# Tuning a minibinder against arsenate reductase ArsC

The target, ArsC from a Betaproteobacteria bacterium: MNVLFVCEDNCALSLMAESILATLGNGRFRAYSAGCAPASAARRHVVEFLARHHMHTTGLHPKSLERARREAPPMDFIITLADAAADENFADWPGAPFVAHWNVHEEDDDPASEATQREIFWTLWRRIKIFASLPQGTLNRRALERRAVTLEASYL

The starting 64-residue minibinder: QTRSIRIKNPAKTEDEEIAEALLLYLAAELQAEIPKGKTIEIDLSEVAGKSVEELEEYLKKKIQ

Predicted structure:
């Protein structure tokens, strides 16, 4: 299952999400990221933080939506992590992905601050862990409920 | 045209985080019922702690 995470600059939040899903996806997921206005490089503190928490960091780099659309495989999901990304038109994206807009920080928080980005990492980690643990490709209500109960019981 | 959901608020409790993940999968299963170009806006406080069946009913109501 292929998932594209999108934020504005693709140097922090969407790279964190890509890294987490690549690590926790148990071989069932391939993670990708892009930005609507990509920066020149991944933020150093973000890559260092991911490495400290044993997340995959190889090859993390900013890239444009146009480059991702051209080079990445068809997508099953697109998940936006910033308002600028939520305004993008994903119609006709290869794979006809389902699009979801996540809210990962309070409106008044500065998403560029290192401290805020560390808090967002844990928010993303929890959400992606749950997302990756649920059954895919089937609407099985009993399996979804059993899995959700198991995740709640193990959640800290 | 894109069919999507938007989570209006950051999840703050375990029940909200679970509901958010369940809603993503349920909305993807029901996406053919979403009008083209429509974004379903979801307030996690309205859905925290709901069963899968209750979340599906919530989504179907929002789609109308």
């Amino acid at each position: 299952m292929n998932v594209l995470f999108v934020c504005e600059d693709n140097c922090a939040l969407s790279l964190m999400a890509e890294s987490i899903l690549a690590t926790l996806g148990n071989g069932r997921f391939r993670a990708y990221s892009a930005g609507c206005a990509p920066a020149s490089a991944a933020r150093r503190h973000v890559v260092e933080f991911l490495a400290r928490h044993h997340m995959h960091t190889t090859g993390l780099h900013p890239k444009s939506l146009e480059r991702a659309r051209r080079e990445a495989p068809p997508m099953d999901f697109i998940i936006t992590l910033a308002d600028a990304a939520a305004d993008e038109n994903f119609a006709d994206w290869p794979g006809a992905p389902f699009v979801a807009h996540w809210n990962v920080h309070e409106e008044d928080d500065d998403p560029a601050s290192e401290a805020t980005q560390r808090e967002i990492f844990w928010t993303l980690w929890r959400r992606i862990k749950i997302f990756a643990s649920l059954p895919q490709g089937t609407l099985n209500r009993r399996a979804l409920e059993r899995r959700a109960v198991t995740l709640e019981a193990s959640y800290l | 045209q894109t069919r999507s959901i938007r989570i209006k608020n950051p999840a703050k409790t375990e029940d909200e985080e679970i509901a958010e993940a369940l809603l993503l999968y349920l909305a993807a299963e029901l996406q053919a019922e979403i009008p083209k170009g429509k974004t379903i806006e979801i307030d996690l406080s309205e859905v925290a702690g709901k069963s899968v069946e209750e979340l599906e009913e919530y989504l179907k109501k929002k789609i109308q």

The site on ArsC combines a strand running through V99 and H101, a hydrophobic patch around F77, F98 and F131, and helices bearing R126, R127 and R141. The binder pairs its first strand with the target's strand, lays its first helix across the patch, and reaches target R141 with its second helix.

All structures here, and every verdict on binding, come from computation rather than measurement. Each candidate is compared with the reference, the best design so far, and mutations always refer to the binder.

## Candidate 1: L24Y

Problem: What does L24Y do in the middle of the first helix?

Solution: It is predicted to be strongly deleterious. Binder L24 nestles against target F77, F98 and F131, whereas the mutant has no reliable docked structure. Tyrosine is probably too bulky or polar for this hydrophobic spot.

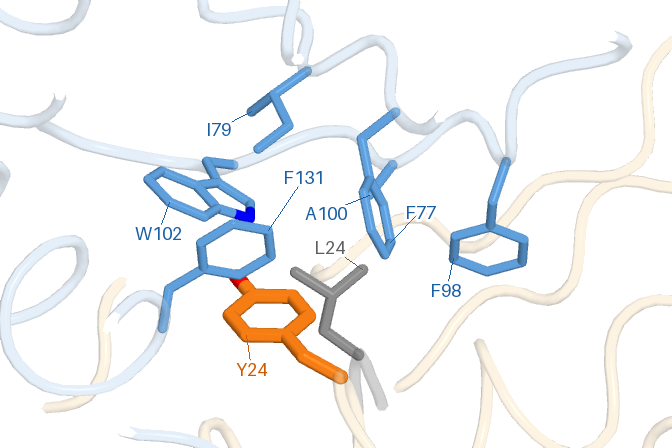
L24Y near target F77, F98 and F131, with the old side chain gray, the new one orange and target residues blue. In every panel, a dashed line is a polar contact in that particular model; the text follows the consensus of the predictions, so the two can differ.

## Candidate 2: S4Y, K12Y, V52N

Problem: How do S4Y, K12Y and V52N fare together?

Solution: Predicted affinity falls sharply, and the binder's placement becomes uncertain. In the reference, S4 touches target V99, K12 pairs with target E106, and V52 rests on target R141, L144 and E145. Added bulk, a lost charge or lost hydrophobic packing could each be responsible.

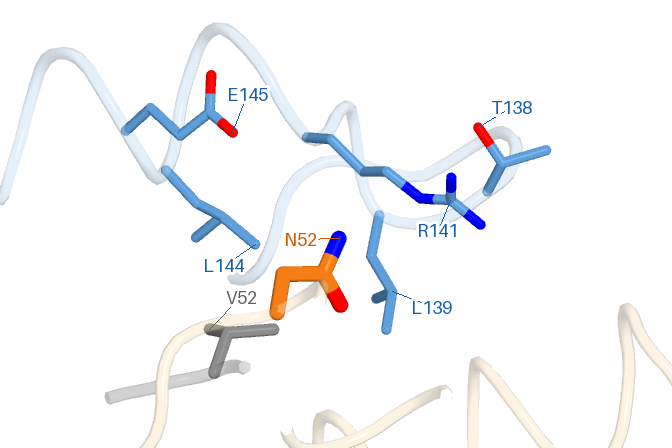
V52N beside target R141, L144 and E145.

## Candidate 3: R3P, E29K, I34A

Problem: What follows from E29K in the first helix, with R3P and I34A in loops?

Solution: Computed binding goes far down, with no convincing complex. Binder R3 and I34 only graze target F98, while E29 lies against target L139. Lysine might be repelled by nearby target R141, or proline might distort the lead-in to the strand.

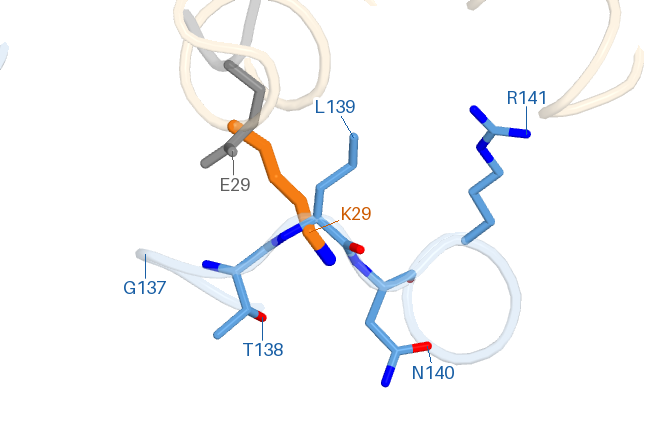
E29K overlaid on the reference pose, near target L139 and R141.

## Candidate 4: I5F, D15N, Y25L

Problem: Do I5F, D15N and Y25L help or hurt?

Solution: They are predicted to weaken binding, and the binder shifts. Unlike I5, binder F5 neither touches target A100 nor makes a backbone hydrogen bond with target H101. Binder L25 keeps target L134 but loses tyrosine's packing and hydrogen bond with target F131. These losses plausibly outweigh D15N's removal of a like charge near target E152.

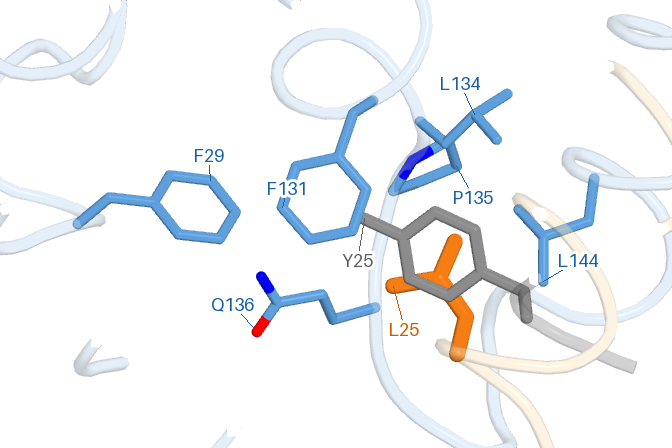
Y25L beside target F131 and L134.

## Candidate 5: T2I, R6N, A11E

Problem: What happens with T2I, R6N and A11E, in and around the first strand?

Solution: The candidate is predicted to bind much more weakly and finds no dependable pose. Isoleucine lacks the hydroxyl of binder T2, which hydrogen-bonds to the backbone of target A91, and asparagine cannot replace R6's salt bridge to target D83. Binder A11 has little contact to lose, but no single mutation can be blamed.

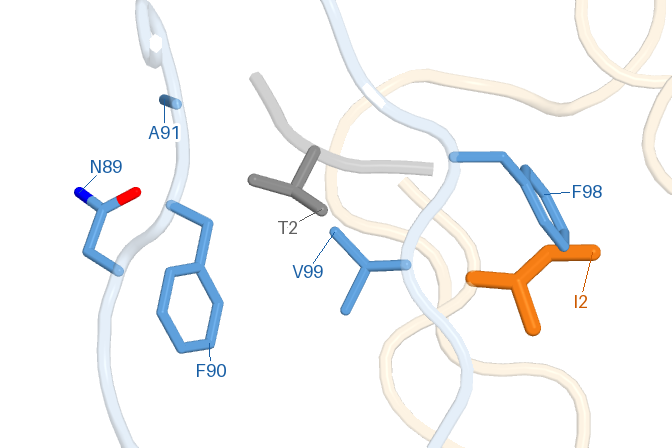
T2I superposed on the reference pose, near target A91 and V99.

## Candidate 6: Q31K

Problem: How does Q31K, late in the first helix, affect binding?

Solution: Predicted affinity falls. Binder Q31 lies against target F98, but lysine only brushes target G95, A96 and F98, and binder I7 loses touch with target W102. A neutral amide seems the better neighbor for this ring.

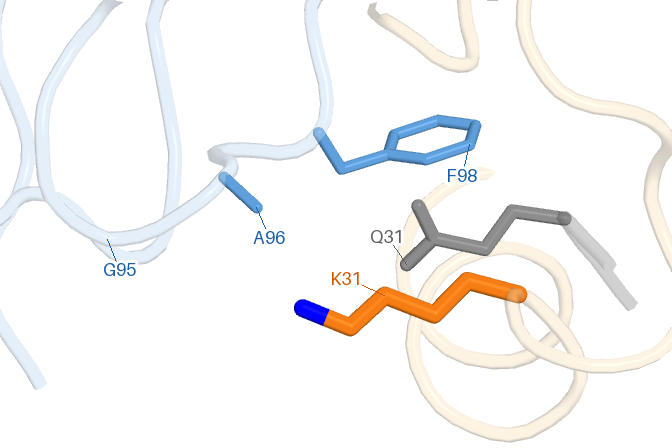
Q31K near target G95, A96 and F98.

## Candidate 7: A21K

Problem: What is the effect of A21K in the first helix?

Solution: Computed binding drops steeply. Binder A21 sits against target I130, and with lysine there the complex cannot be modelled with confidence. A long, positive side chain probably fits poorly in a close hydrophobic contact near target R126 and R127.

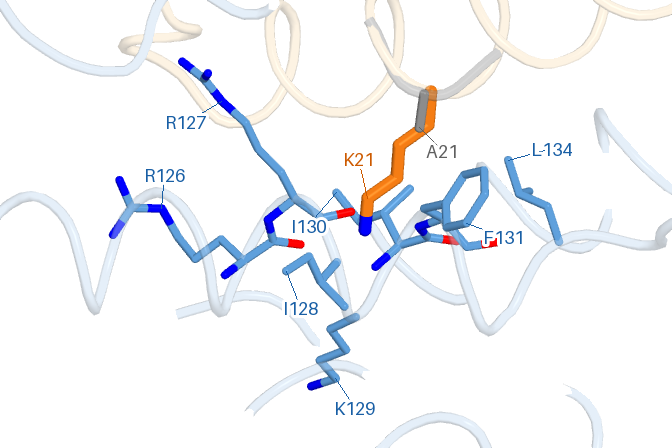
A21K placed on the reference pose, among target R126, R127, I130 and F131.

## Candidate 8: E17L, L24K, A28I

Problem: How does the first helix respond to E17L, L24K and A28I?

Solution: The trio is predicted to be highly deleterious, leaving no trustworthy pose. Each mutation is suspect: E17L removes a salt bridge to target R126, L24K brings charge to the aromatic patch, and A28I adds bulk against target F77 and F98.

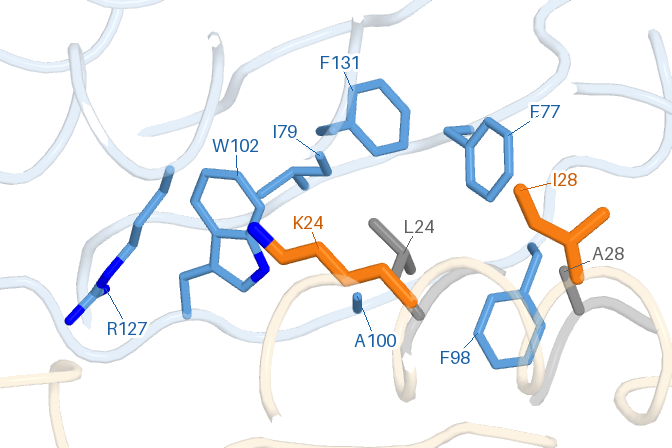
L24K and A28I overlaid on the reference pose, facing target F77, F98 and F131.

## Candidate 9: N9R, L24I

Problem: What comes of pairing the loop mutation N9R with L24I?

Solution: The pair is predicted to strengthen binding and becomes the reference. Binder position 9 only skims target N103 with either residue. Position 24 keeps target F77 and trades F98 and F131 for A100 and W102, while binder K12 loses its salt bridge. Isoleucine's branching may fit the patch better, although N9R could contribute.

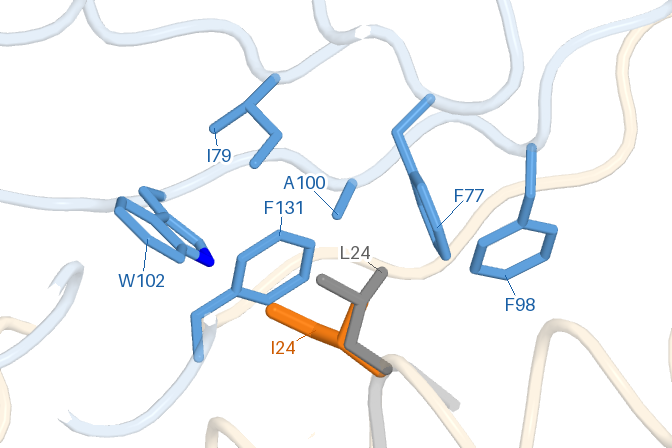
L24I among target F77, F98, A100, W102 and F131.

## Candidate 10: T2N

Problem: Does T2N matter near the binder's N-terminus?

Solution: It is predicted to be neutral, so the reference keeps T2. Asparagine preserves the hydrogen bond to target A91's backbone and the contact with V99, and also touches target F90. Either small polar residue appears to serve.

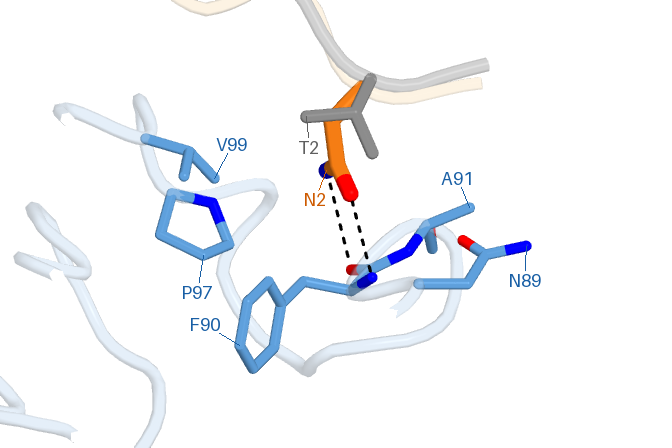
T2N beside target F90, A91 and V99.

## Candidate 11: S51E

Problem: What does S51E do just before the second helix?

Solution: Computed binding goes down. Binder S51 hardly reaches target E145, but glutamate puts a negative charge close to it. Binder E14 also ends up near target E152, so repulsion is the likely cost.

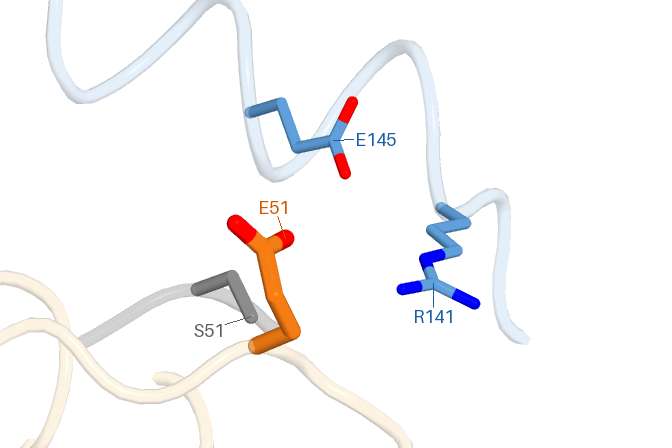
S51E near target R141 and E145.

## Candidate 12: E29A, E33D, E56F

Problem: What if E29A, E33D and E56F change both helices at once?

Solution: Predicted affinity rises, and all three carry forward. Binder A29 gives up glutamate's hydrogen bond to target L139 but contacts N140 and L144 and forms a backbone hydrogen bond with R141. Binder D33 gains a salt bridge to target R141, where E33 had no lasting contact. Binder F56 swaps its predecessor's salt bridge for packing against target R141, L144 and E145. The arginine thus keeps an acidic partner while packing grows, a plausible joint benefit.

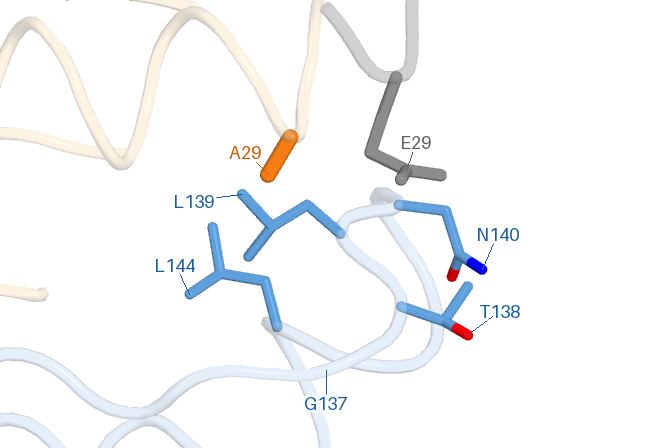
E29A beside target L139, N140 and L144.

## Candidate 13: S4Y

Problem: How does S4Y behave on its own?

Solution: It is predicted to weaken binding severely. Binder S4 touches target V99, and tyrosine leaves the docking unresolved, probably by crowding the paired strands. This mutation could be enough to explain candidate 2.

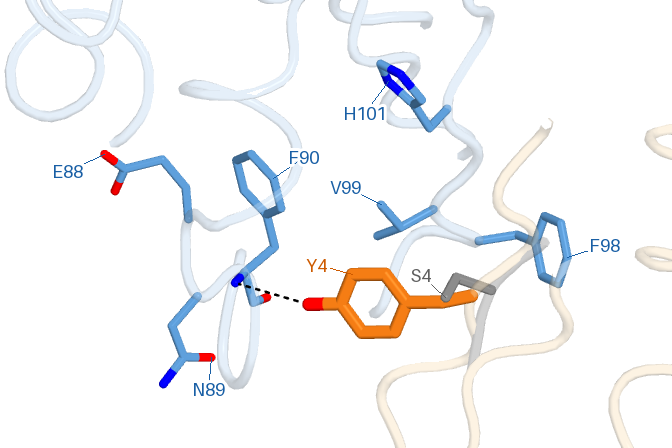
S4Y near target F90, V99 and H101.

## Candidate 14: Q1G

Problem: What does Q1G change at the very start of the chain?

Solution: The candidate is predicted to bind more tightly and becomes the reference. Binder position 1 only grazes target A91 either way, but neighboring T2 trades some packing for hydrogen bonds to target N89 and the backbones of F90 and A91. Glycine's flexibility may let threonine settle into that loop.

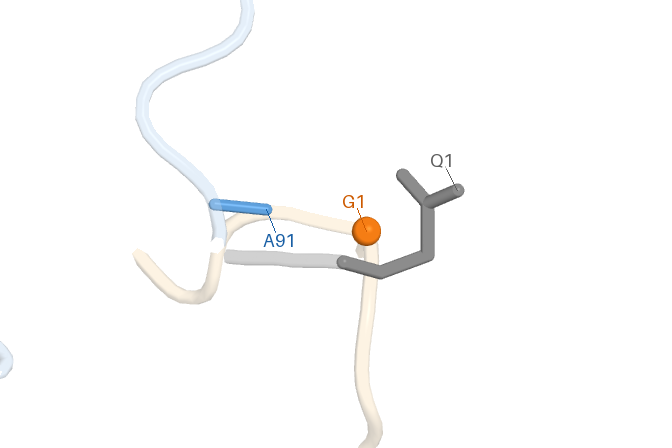
Q1G next to target A91.

## Candidate 15: R3E, E53D

Problem: How do R3E near the N-terminus and E53D in the second helix fare?

Solution: Computed binding goes down markedly. Binder E53 packs against target R147 and L151 and forms a salt bridge with R147, while the shorter D53 pairs with target R141 instead. Binder E3 gains packing on target V99 and A100, but T2 loses its hydrogen bonds to target N89 and A91. Either rearrangement could be costly.

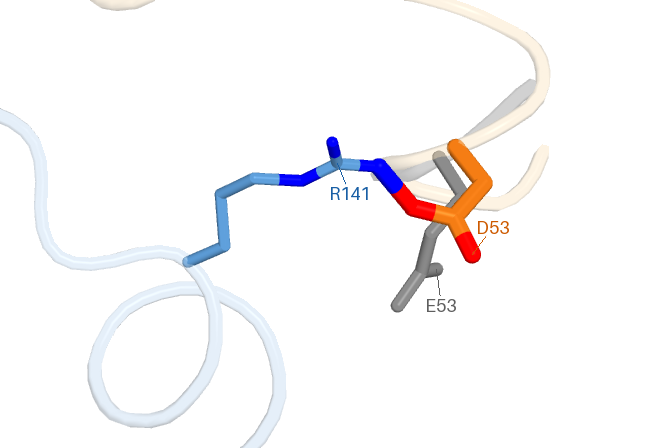
E53D near target R141, with the old binder superposed on the new pose.

## Candidate 16: Y25F, A29E

Problem: What results from Y25F and A29E, one helical turn apart?

Solution: Predicted affinity falls a long way. Binder F25 retains much of tyrosine's packing but loses the hydrogen bond to target F131's backbone and contact with target M1 and Q136. Binder A29 rests on target N140 and R141, whereas glutamate only brushes L139 and R141. This candidate cannot separate the two effects.

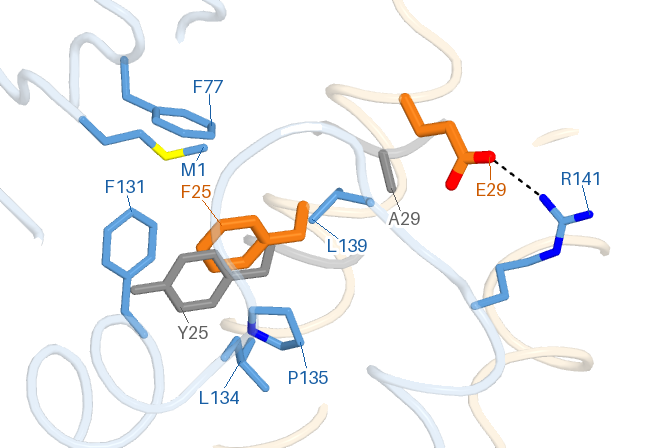
Y25F and A29E near target F131, L139 and R141.

## Candidate 17: Y25F

Problem: What does Y25F do alone?

Solution: It is predicted to be strongly deleterious. The ring still contacts target F77, F131, L134, Q136 and L139, but the hydrogen bond to F131's backbone and the touch on target M1 disappear. Since only a hydroxyl is removed, that bond is probably important. Y25L in candidate 4 loses it too.

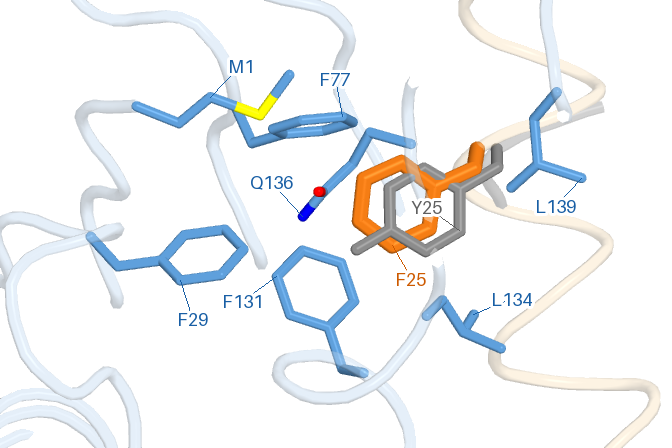
Y25F among target M1, F77, F131, L134 and L139.

## Candidate 18: A11P

Problem: How does A11P affect the loop before the first helix?

Solution: It is predicted to be beneficial and joins the reference. Proline rests against target R127, which alanine hardly reaches. Binder I7, P10 and E17 gain contacts with target W102, V104 and I130, respectively, though E20 loses its packing on R127. A stiffer loop may hold these neighbors in place.

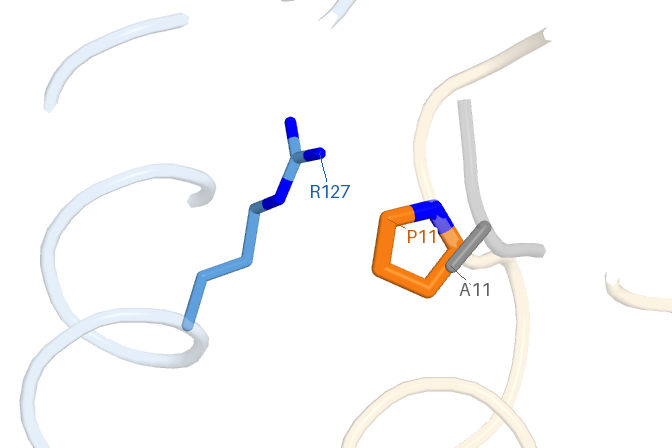
A11P beside target R127.

## Candidate 19: L26I, T39I

Problem: What about L26I in the first helix with T39I in the second strand?

Solution: Computed binding is essentially unchanged, and neither is kept. Binder position 26 contacts target L144 with either side chain, and position 39 remains only marginally in touch with target H101.

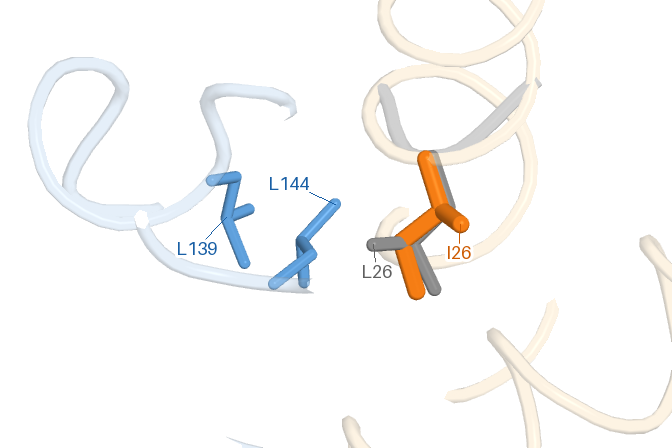
L26I near target L139 and L144.

## The final design

Candidate 18 is the best overall, carrying Q1G, N9R, A11P, L24I, E29A, E33D and E56F. It is predicted to bind far more tightly than the start, with a confidently modelled interface.

Its sequence: GTRSIRIKRPPKTEDEEIAEALLIYLAAALQADIPKGKTIEIDLSEVAGKSVEELFEYLKKKIQ

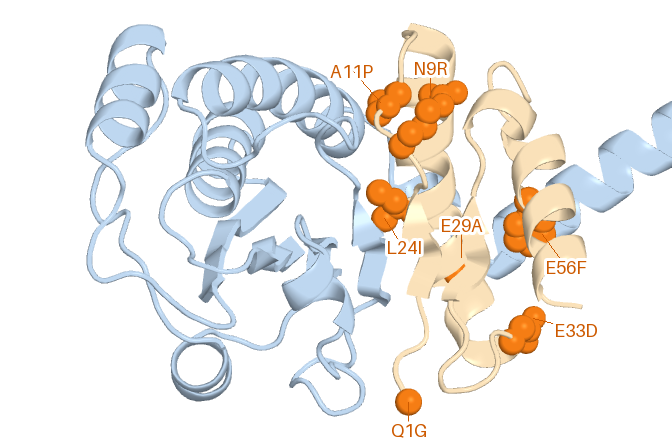
The final complex, with the target pale blue, the binder pale orange and mutated side chains as orange spheres.

## What ArsC wants from a binder

The predictions favor a strand whose I5 and I7 pair backbones with target V99 and H101. Around it, they favor glycine at binder position 1, a small polar residue at 2, a small side chain at 4 and proline at 11.

On the first helix, the preferred face is compact and hydrophobic, with binder A21, I24 and A28 covering target I130, F131, F77 and F98. Binder Y25 supplies both a ring and a hydroxyl for target F131, and neutral Q31 lies against target F98.

At the edges, the best model pairs binder E17, E20, D33 and E53 with target R126, R127, R141 and R147, respectively. Binder A29 and F56 add packing around target R141 and L144, though their benefit is only seen jointly with D33.

The predictions argue against tyrosine at binder position 4 or 24, lysine at 21 or 31, glutamate at 51 beside target E145, and removing the hydroxyl of binder Y25.